Engineer: What are the two chains at the start?

Analyst: The target is a UspA domain protein from Halobacteriales, possibly one domain of a longer chain.
Target sequence: MYDRVLVPTDGSEGTNEAVTHAIDIAEQYGATLHTLYVVESTRSNETPDDDPLHRVQEAGQKAVDRIVKRAQDAGVTSVEATVTRGVPATEILTYVTEMEIDIAVMATAGRSGESRDLLGSISESVVRESPVPVLLVNVGEAV
The binder is a nanobody.
Starting binder sequence: QVQLVESGGGLVQPGRSLRLSCAASGYTSTLFRMAWYRQAPGKQRELVASITYRGSTNYADSVKGRFTISRDNGKNTVYLQMNSLKPEDTAVYYCNVNNWFYWGQGTQVTVSS

Predicted starting complex, target first:
């Protein structure tokens, strides 16, 4: 049923459960695991000398590389890792369409005591517009 | 390390054509978006054209109808066919993939009488 599984990551501990589920699904179906890190755009110009953005891109690359290793260690033989720059929800939805993703697996963000069921703004946007199933993994508040 | 190599630029008369190419190598990411930008002296780099993995295209209004972007996914190469060139198209042309912060040296296009 699923040939291509997407798990977006922001490199944080909050995405770990979504990554675990995505790896398990990919392994069970013999699917390709796609992981995507979006470097959030802070400016609209295309200047090539934004040194702080280089560090964010390097951190994003390390985050997806860790997921690749986790997936390979778990027996997923086909893994695609992508780092891109843009508006996170937009880039995720574009990736889903362009790479023919069958299911996206995303972490939610919960807040202690007030809005535990509230979706993060990125997850909410993706769910509203996704052309494919979105599995939301509720991660609760990190302690 | 991702490496982007642009080629195909040159000096041409108005009304003539050029074909640019850009090869991407050293990649560890799928190249789901490829694009051409250009930068004239003293101006900001601007998007000229983009193409998605499935072939959907977008063009700046100033080049629409004259330029055609295409890609070869088997070679990770993007092309820009530039027809009916005008002096206003004079710039260094850069390719980009996945909106990365990496840029090559670019290829100079000069359109002059």
């Amino acid at each position: 049923m699923y040939d291509r599984v997407l798990v977006p990551t922001d490199g944080s501990e909050g995405t770990n459960e979504a990554v675990t589920h995505a790896i398990d699904i990919a392994e069970q179906y013999g699917a390709t695991l796609h992981t995507l890190y979006v470097v959030e755009s802070t400016r609209s110009n295309e200047t090539p000398d934004d040194d702080p953005l280089h560090r964010v891109q390097e951190a994003g690359q390390k985050a997806v590389d860790r997921i690749v290793k986790r997936a390979q260690d778990a027996g997923v033989t086909s893994v695609e890792a992508t780092v891109t720059r843009g508006v996170p929800a937009t880039e995720i939805l574009t990736y889903v369409t362009e790479m023919e993703i069958d299911i996206a697996v995303m972490a939610t963000a919960g807040r202690s005591g007030e809005s535990r069921d509230l979706l993060g703004s990125i997850s909410e946007s993706v769910v509203r517009e996704s052309p494919v199933p979105v599995l939301l993994v509720n991660v609760g508040e990190a302690v | 390390q991702v490496q982007l190599v642009e080629s195909g630029g040159g000096l041409v008369q108005p009304g003539r054509s050029l074909r640019l190419s850009c090869a991407a190598s050293g990649y560890t990411s799928t190249l789901f978006r490829m694009a051409w930008y250009r930068q004239a002296p003293g101006k900001q780099r601007e998007l000229v054209a983009s193409i998605t993995y499935r072939g959907s295209t977008n063009y700046a209004d100033s080049v629409k109808g004259r330029f055609t972007i295409s890609r070869d996914n088997g070679k990770n190469t993007v092309y820009l066919q530039m027809n009916s060139l005008k002096p206003e198209d004079t710039a260094v042309y850069y390719c980009n993939v996945n909106n990365w912060f990496y840029w090559g040296q670019g290829t100079q296009v000069t359109v002059s009488s």

Engineer: Where do they meet, and how firm is this?

Analyst: On the target, the site combines a strand (Glu80 to Arg85), a helix containing His54, Gln57 and Gln61, and a second helix running from Glu91 to Met99, with Glu100 just beyond. The binder's CDR1 spans the strand and second helix, CDR2 sits over Glu98 and Glu100, and CDR3 runs from Val83 and Arg85 towards Gln57. The structures are computed, and the effect of every sequence change is inferred from how a structure-prediction model scores the interface; nothing here is measured.

Engineer: The first step is F32L/N99A/Y102E. In the binder, Phe32 packs on the target's Thr82, Thr84, Tyr95 and Met99; Asn99's side chain hydrogen-bonds to Arg85's backbone; Tyr102 packs on His54 and Gln57. What happens?

Analyst: A predicted gain, so all three swaps enter the reference. Leu32 now packs on the target's Thr84, Tyr95 and Glu98, Ala99 bonds to Arg85 through its own backbone, and Glu102 hydrogen-bonds to Gln57. That polar pairing may help, but the three swaps can't be separated.

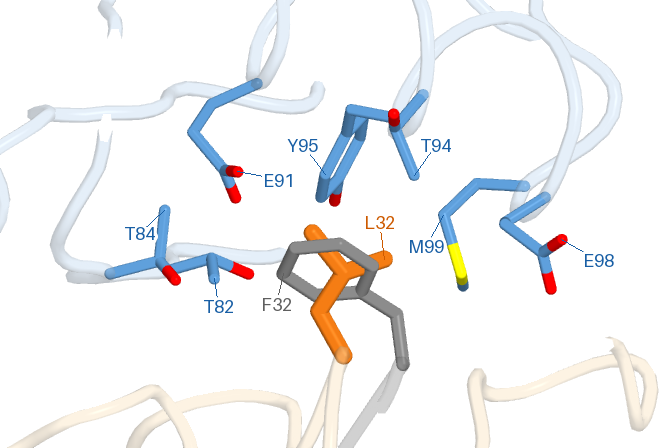
F32L beside the target's Thr84, Tyr95, Glu98 and Met99, with the old side chain gray, the new one orange and the target's residues blue. The close-ups each come from a single predicted structure, whose polar contacts are dashed; the text counts only contacts that most of the models share.

Engineer: Next is T30S/R54L/A99N. Thr30 in CDR1 pairs backbone to backbone with the target's Ala81 and packs on Thr82 and Met99. Arg54 in CDR2 forms a salt bridge with Glu100, and Ala99 touches Arg85. Does it help?

Analyst: No, predicted affinity falls, and the reference stays put. Ser30 bonds to the target's Glu80 and Thr82 but no longer packs on Met99. Leu54 keeps its backbone bond to Glu98, while Asn99 regains a side-chain bond to Arg85's backbone. One likely cost is charge: leucine can't form the salt bridge to Glu100.

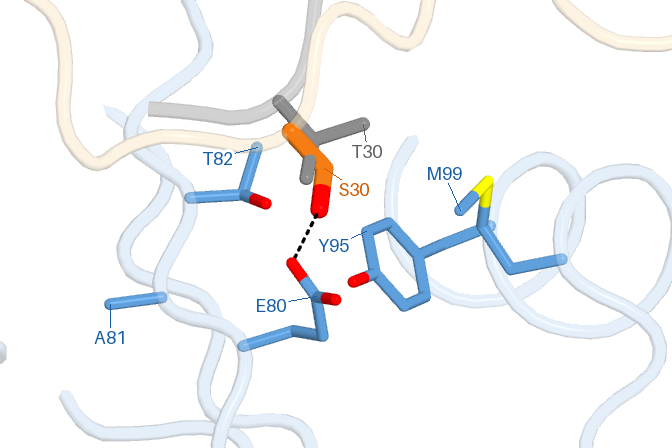
T30S beside the target's Glu80, Ala81, Thr82 and Met99.

Engineer: Now S29I/T30F/W100Y. Ser29's side chain bonds to the backbone of the target's Val83, Thr30 is as before, and Trp100 in CDR3 packs on Gln57 and bonds to Val83's backbone. Can larger CDR1 side chains and a smaller aromatic do better?

Analyst: This step comes out far behind in the prediction, so none of it is kept. The model doesn't settle on a dependable placement for the variant, so there are no new contacts to interpret. Isoleucine can't replace serine's side-chain hydrogen bond, which may contribute.

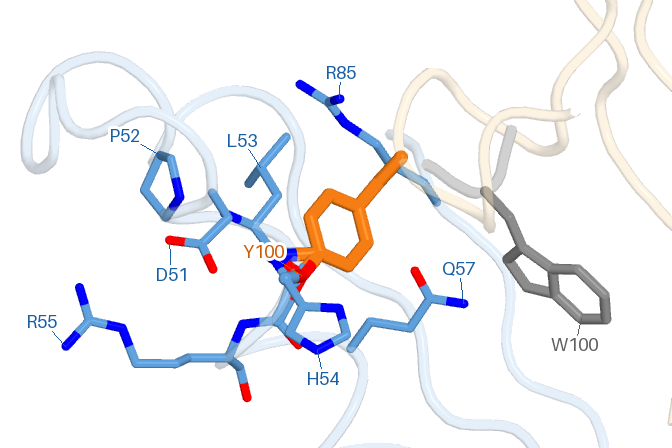
W100Y beside the target's Leu53, His54, Gln57 and Arg85.

Engineer: T30S returns, this time with Y53K. Tyr53 in CDR2 bonds through its backbone to the target's Glu98 and packs on Met99. Does a lysine there suit the acidic neighbourhood?

Analyst: The pair is predicted to weaken binding, and the reference is unchanged. Lys53 keeps both of Tyr53's contacts, without a salt bridge. Ser30 bonds to the target's Glu80 but loses the Ala81 pairing and the packing on Thr82 and Met99. Serine's smaller side chain may explain some of the lost packing.

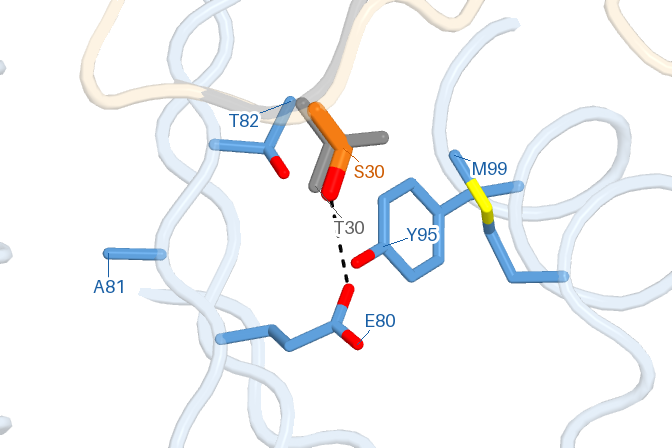
T30S beside the target's Glu80, Ala81, Thr82 and Met99, here from the step that also carries Y53K.

Engineer: Then T30W/A99Y/F101S: two positions grow and one shrinks. Phe101 in CDR3 packs on the target's Leu53, His54, Gln57 and Arg85, with a backbone bond to Gln57. How does that trade fare?

Analyst: Badly: a large predicted loss, and the reference stands. Trp30 reaches the target's Glu80 and Met99, and Tyr99 still packs on Arg85 but without the backbone bond. Ser101 keeps its backbone bond to Gln57 and touches only His54. Serine is small and polar, so lost nonpolar packing at 101 is a plausible factor.

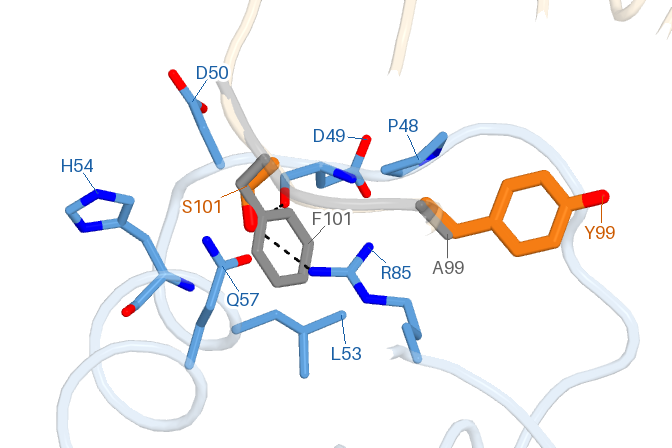
F101S and A99Y beside the target's Leu53, His54, Gln57 and Arg85.

Engineer: The next step is R33Y/Y53R/G55L. Arg33 in CDR1 makes a salt bridge with the target's Glu91, Tyr53 sits by Glu98 and Met99, and Gly55 only grazes Glu98. Can tyrosine replace the arginine?

Analyst: Not in this company: predicted affinity drops sharply, and the swaps are dropped. Tyr33 hydrogen-bonds to the target's Glu91 and packs on it and Thr94. Arg53 holds the old Tyr53 contacts, and Leu55 finds no lasting one. Losing the positive charge opposite Glu91 is a reasonable suspect.

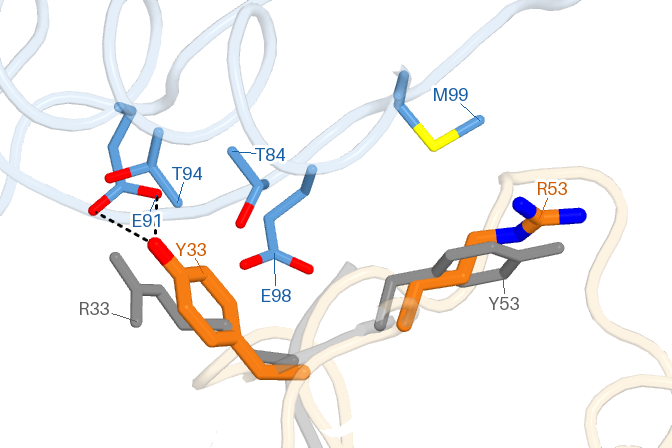
R33Y and Y53R beside the target's Glu91, Thr94, Glu98 and Met99.

Engineer: What about T30R/A99N? Arginine at 30 would face the target's Glu80, in place of Thr30's contacts with Ala81, Thr82 and Met99, and asparagine would return at 99, beside Arg85.

Analyst: The pair falls behind in the prediction, leaving the reference as it was. Arg30 does form a salt bridge with the target's Glu80 and still packs on Met99, and Asn99 bonds to Arg85 through both backbone and side chain. The contacts don't explain the loss; more bonds on paper needn't mean a better predicted interface.

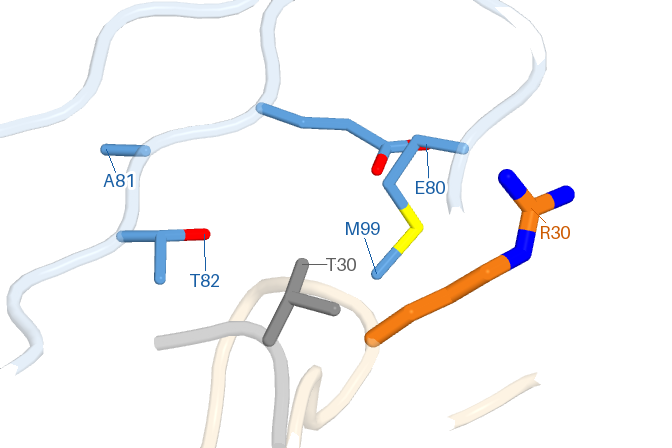
T30R beside the target's Glu80, Ala81, Thr82 and Met99.

Engineer: R54K/F101V keeps the charge at 54 and trims 101. Arg54 bonds to the target's Glu98 and bridges to Glu100; Phe101 packs on Leu53, His54, Gln57 and Arg85. Which way does it go?

Analyst: Upwards: the pair is predicted to strengthen binding, and both swaps join the reference. Lys54 keeps the salt bridge to the target's Glu100, and Val101 packs on Leu53 and His54 with its backbone bond to Gln57 intact. A smaller nonpolar side chain may simply fit better at 101, though the two effects aren't separated.

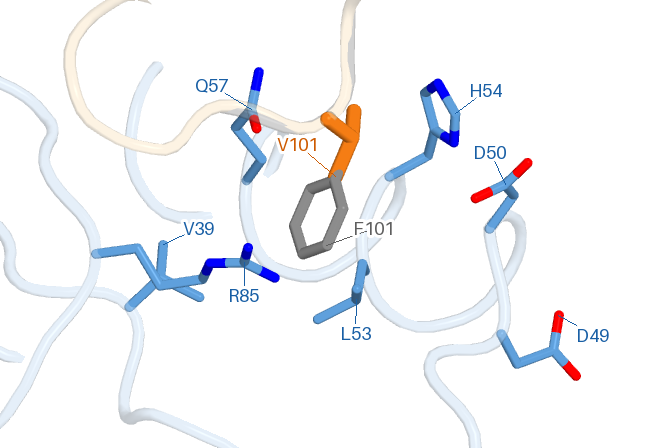
F101V beside the target's Leu53, His54, Gln57 and Arg85.

Engineer: From there, L32M/A99L/E102H. Leu32 packs on the target's Tyr95 and Glu98, Ala99 lies against Arg85, and Glu102 bonds to Gln57. Are these gentle enough to be tolerated?

Analyst: They aren't; the predicted loss is large, and the reference holds. Met32 adds the target's Met99, and Leu99 adds Pro48, but His102 has no steady partner. Arg33's bridge to Glu91 and Asn98's backbone pairing with Arg85 also vanish. Leucine's extra bulk at 99 may disturb CDR3.

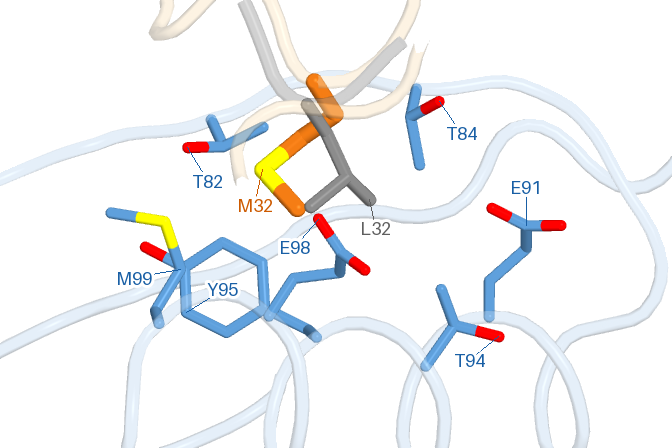
L32M beside the target's Glu91, Tyr95, Glu98 and Met99.

Engineer: Y53G/N98G strips two side chains. Tyr53 packs on the target's Met99; Asn98 in CDR3 bonds to Val83's backbone, packs on Thr84 and pairs backbone to backbone with Arg85. Are those side chains needed?

Analyst: The prediction suggests at least one is: predicted affinity falls a long way, and neither glycine is carried forward. The variant's placement is too uncertain to read contacts from. Glycine offers no side chain for packing or hydrogen bonding, which fits the loss.

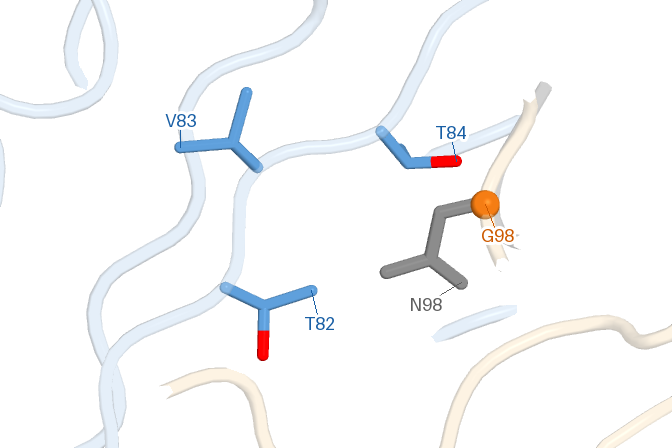
N98G, laid onto the earlier design's pose, beside the target's Thr82, Val83 and Thr84.

Engineer: Now T52D/Y53N/E102Y. Thr52 in CDR2 hydrogen-bonds to the target's Glu98 and packs on it, Tyr53 covers Met99, and Glu102 bonds to Gln57.

Analyst: Another step far behind the reference in the prediction, and it is set aside. Again the model gives no trustworthy placement. Asp52 would put a negative charge near the target's Glu98, so repulsion is a fair guess for part of the loss.

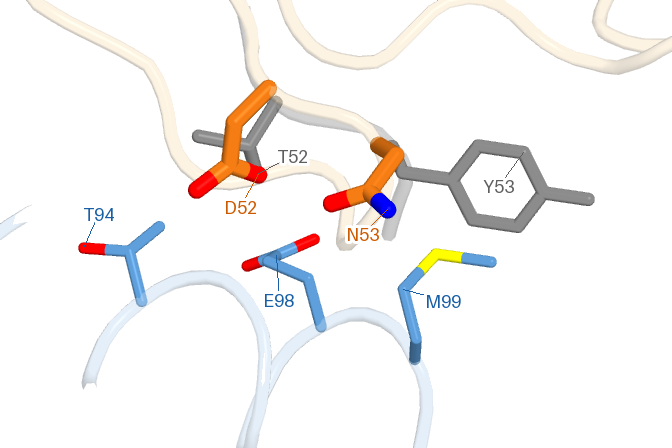
Y53N and T52D, laid onto the earlier design's pose, beside the target's Thr94, Glu98 and Met99.

Engineer: And T52Y/K54R/N98K? Thr52 touches the target's Glu98, Lys54 bridges to Glu100, and Asn98 contacts Val83, Thr84 and Arg85.

Analyst: A steep predicted loss; the reference remains. With no reliable placement for the variant, the contacts can't say why. Lys98 would bring positive charge close to the target's Arg85, which may be unwelcome.

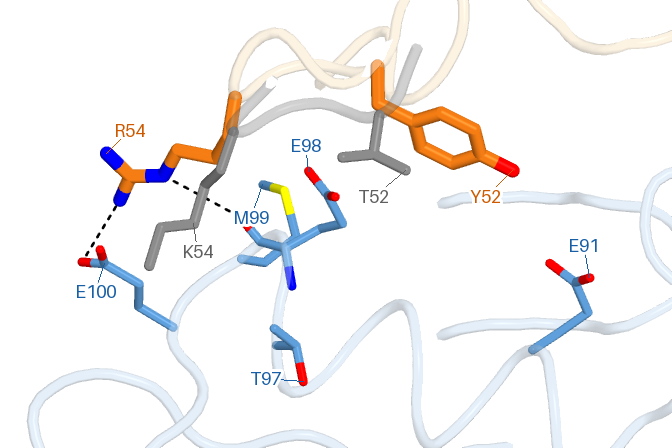
K54R and T52Y beside the target's Glu98, Met99 and Glu100.

Engineer: S29Y/Y53F/E102M is more aromatic and less charged. Ser29 bonds to the backbone of the target's Val83, Tyr53 packs on Met99, and Glu102 bonds to Gln57. Does it pay?

Analyst: It is predicted to weaken binding, so the reference doesn't move. Tyr29 reaches the target's Gln61, Val64, Asp65 and Ala81, and Phe53 keeps Tyr53's contacts. Met102 touches nothing steadily; it can't make glutamate's hydrogen bond to Gln57, a likely part of the cost.

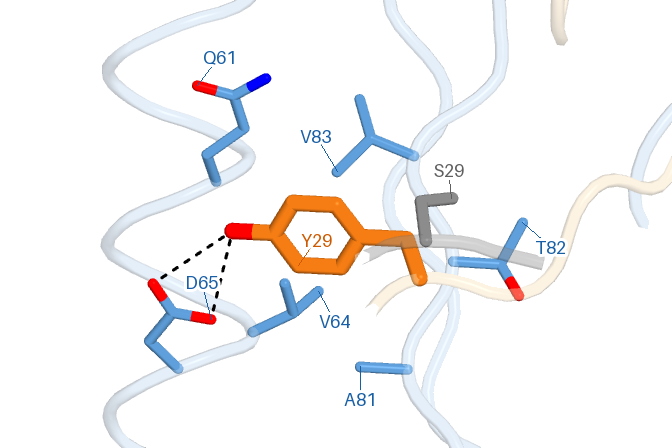
S29Y beside the target's Gln61, Val64, Asp65, Ala81 and Val83.

Engineer: L32N/Y53R turns two largely greasy contacts polar. Leu32 packs on the target's Tyr95 and Glu98, and Tyr53 on Met99. What does the prediction say?

Analyst: It says much worse, and both swaps are discarded. Asn32 only skims the target's Thr82, Tyr95 and Met99, Arg53 has no steady contact, and Lys54 loses its backbone bond to Glu98. Asparagine is a poor nonpolar packing partner for Tyr95, which may matter.

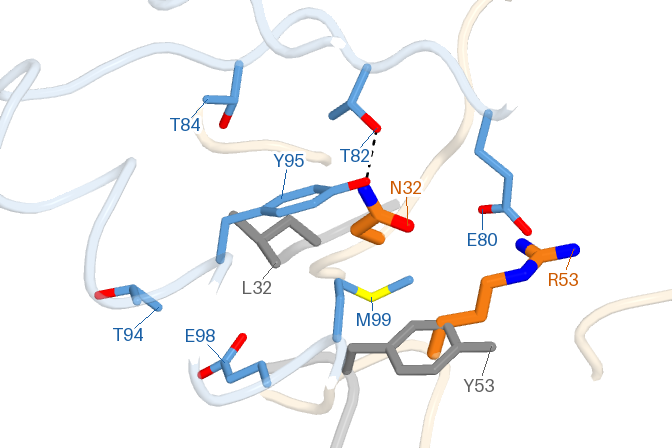
L32N and Y53R beside the target's Thr82, Tyr95, Glu98 and Met99.

Engineer: L31G/V101F restores phenylalanine at 101, where Val101 packs on the target's Leu53 and His54. Leu31 in CDR1 touches nothing steadily. Is the phenylalanine better now?

Analyst: Predicted affinity falls heavily, so valine stays. Phe101 packs on the target's Leu53, Gln57 and Arg85 and keeps its backbone bond to Gln57. Its larger size may suit the spot less well, but Gly31 could also loosen CDR1, so the blame is shared.

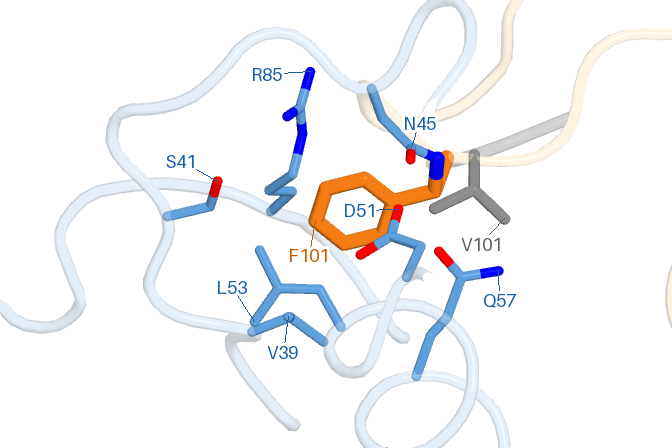
V101F beside the target's Val39, Leu53, Gln57 and Arg85.

Engineer: L32F/E102L likewise restores an aromatic at 32. Leu32 packs on the target's Tyr95 and Glu98; Glu102 bonds to Gln57.

Analyst: This too lands far behind in the prediction, with the reference unchanged. Phe32 touches more of the target, Thr94, Tyr95, Glu98 and Met99, yet Leu102 has no steady contact. Leucine can't hydrogen-bond to Gln57 through its side chain, a probable contributor.

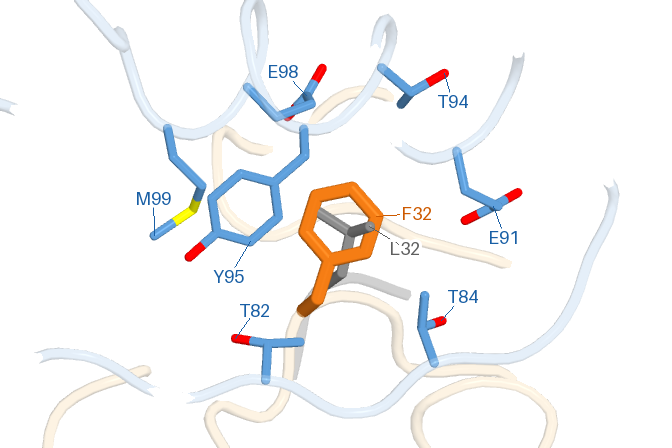
L32F beside the target's Thr94, Tyr95, Glu98 and Met99.

Engineer: T52N/N98F, then. Thr52 bonds to the target's Glu98, and Asn98 to Val83's backbone.

Analyst: A severe predicted loss, and neither swap is adopted. The variant's placement is unreliable. Phenylalanine can't make asparagine's side-chain hydrogen bond, which may be part of it.

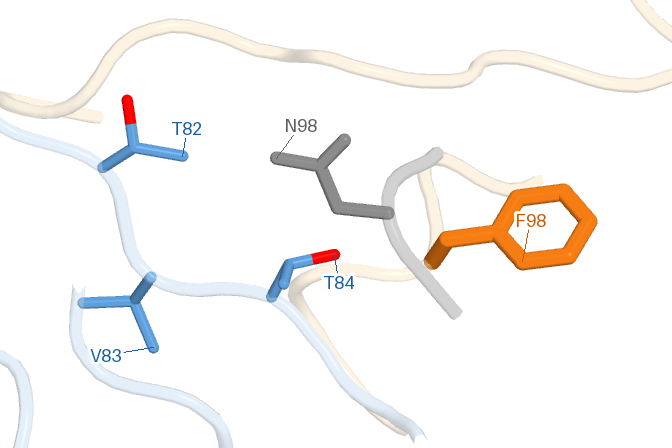
N98F beside the target's Thr82, Val83 and Thr84.

Engineer: Last, K54R/A99N/E102Y brings back three starting residues. Lys54 bridges to the target's Glu100, Ala99 bonds to Arg85, and Glu102 to Gln57.

Analyst: The step comes out behind in the prediction, so the reference keeps its own three. Arg54 retains the bridge, Asn99 adds a side-chain bond to Arg85's backbone, and Tyr102 packs on the target's His54 and Gln57. These contacts look ample and don't explain the result.

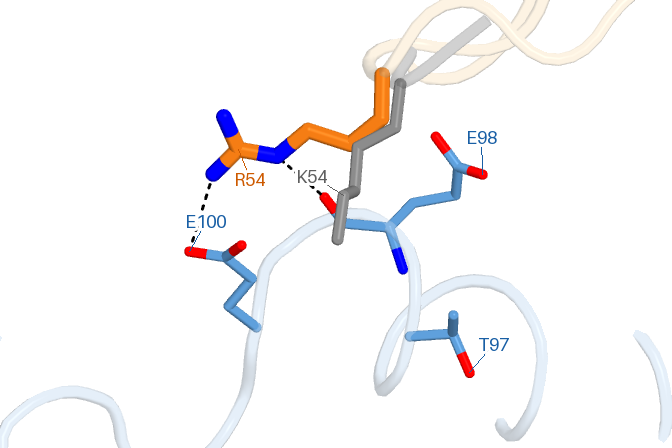
K54R beside the target's Thr97, Glu98 and Glu100.

Engineer: Which design is best overall?

Analyst: The one carrying F32L/R54K/N99A/F101V/Y102E, with a large predicted gain over the start and only moderate confidence in its interface.
Final binder sequence: QVQLVESGGGLVQPGRSLRLSCAASGYTSTLLRMAWYRQAPGKQRELVASITYKGSTNYADSVKGRFTISRDNGKNTVYLQMNSLKPEDTAVYYCNVNAWVEWGQGTQVTVSS

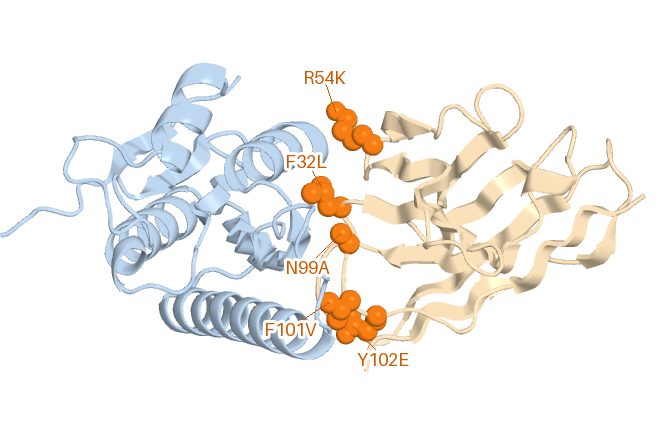
The whole final complex, target pale blue and binder pale orange, with the side chains that differ from the start as orange spheres.

Engineer: What does this target want from a binder?

Analyst: The predictions favor positive charge facing the target's acidic patches: Arg33 opposite Glu91, and Lys54 by Glu100. Extra charge isn't a general remedy, since steps with lysine or arginine at 53, or arginine at 30, lose ground.

They favor mid-sized nonpolar side chains at two places: leucine at 32, against the target's Tyr95, and valine at 101, against Leu53 and His54. Steps that put phenylalanine back at either fall far behind, as do those with Asn32, Met32 or Ser101.

Small polar residues do well at 29, 30, 52 and 98, where they hydrogen-bond to the strand or to Glu98; every step replacing one is predicted worse. Tyr53 and Trp100 are also best kept, and small Ala99 beside Arg85 outlasts asparagine, leucine and tyrosine. At 102, glutamate bonds to Gln57, and steps replacing it in the reference all lose.

What to avoid is bulk or misplaced charge in CDR3, and counting contacts as proof of a gain. Since every step joins several swaps, these are preferences for whole combinations, and the share owed to any one residue remains open.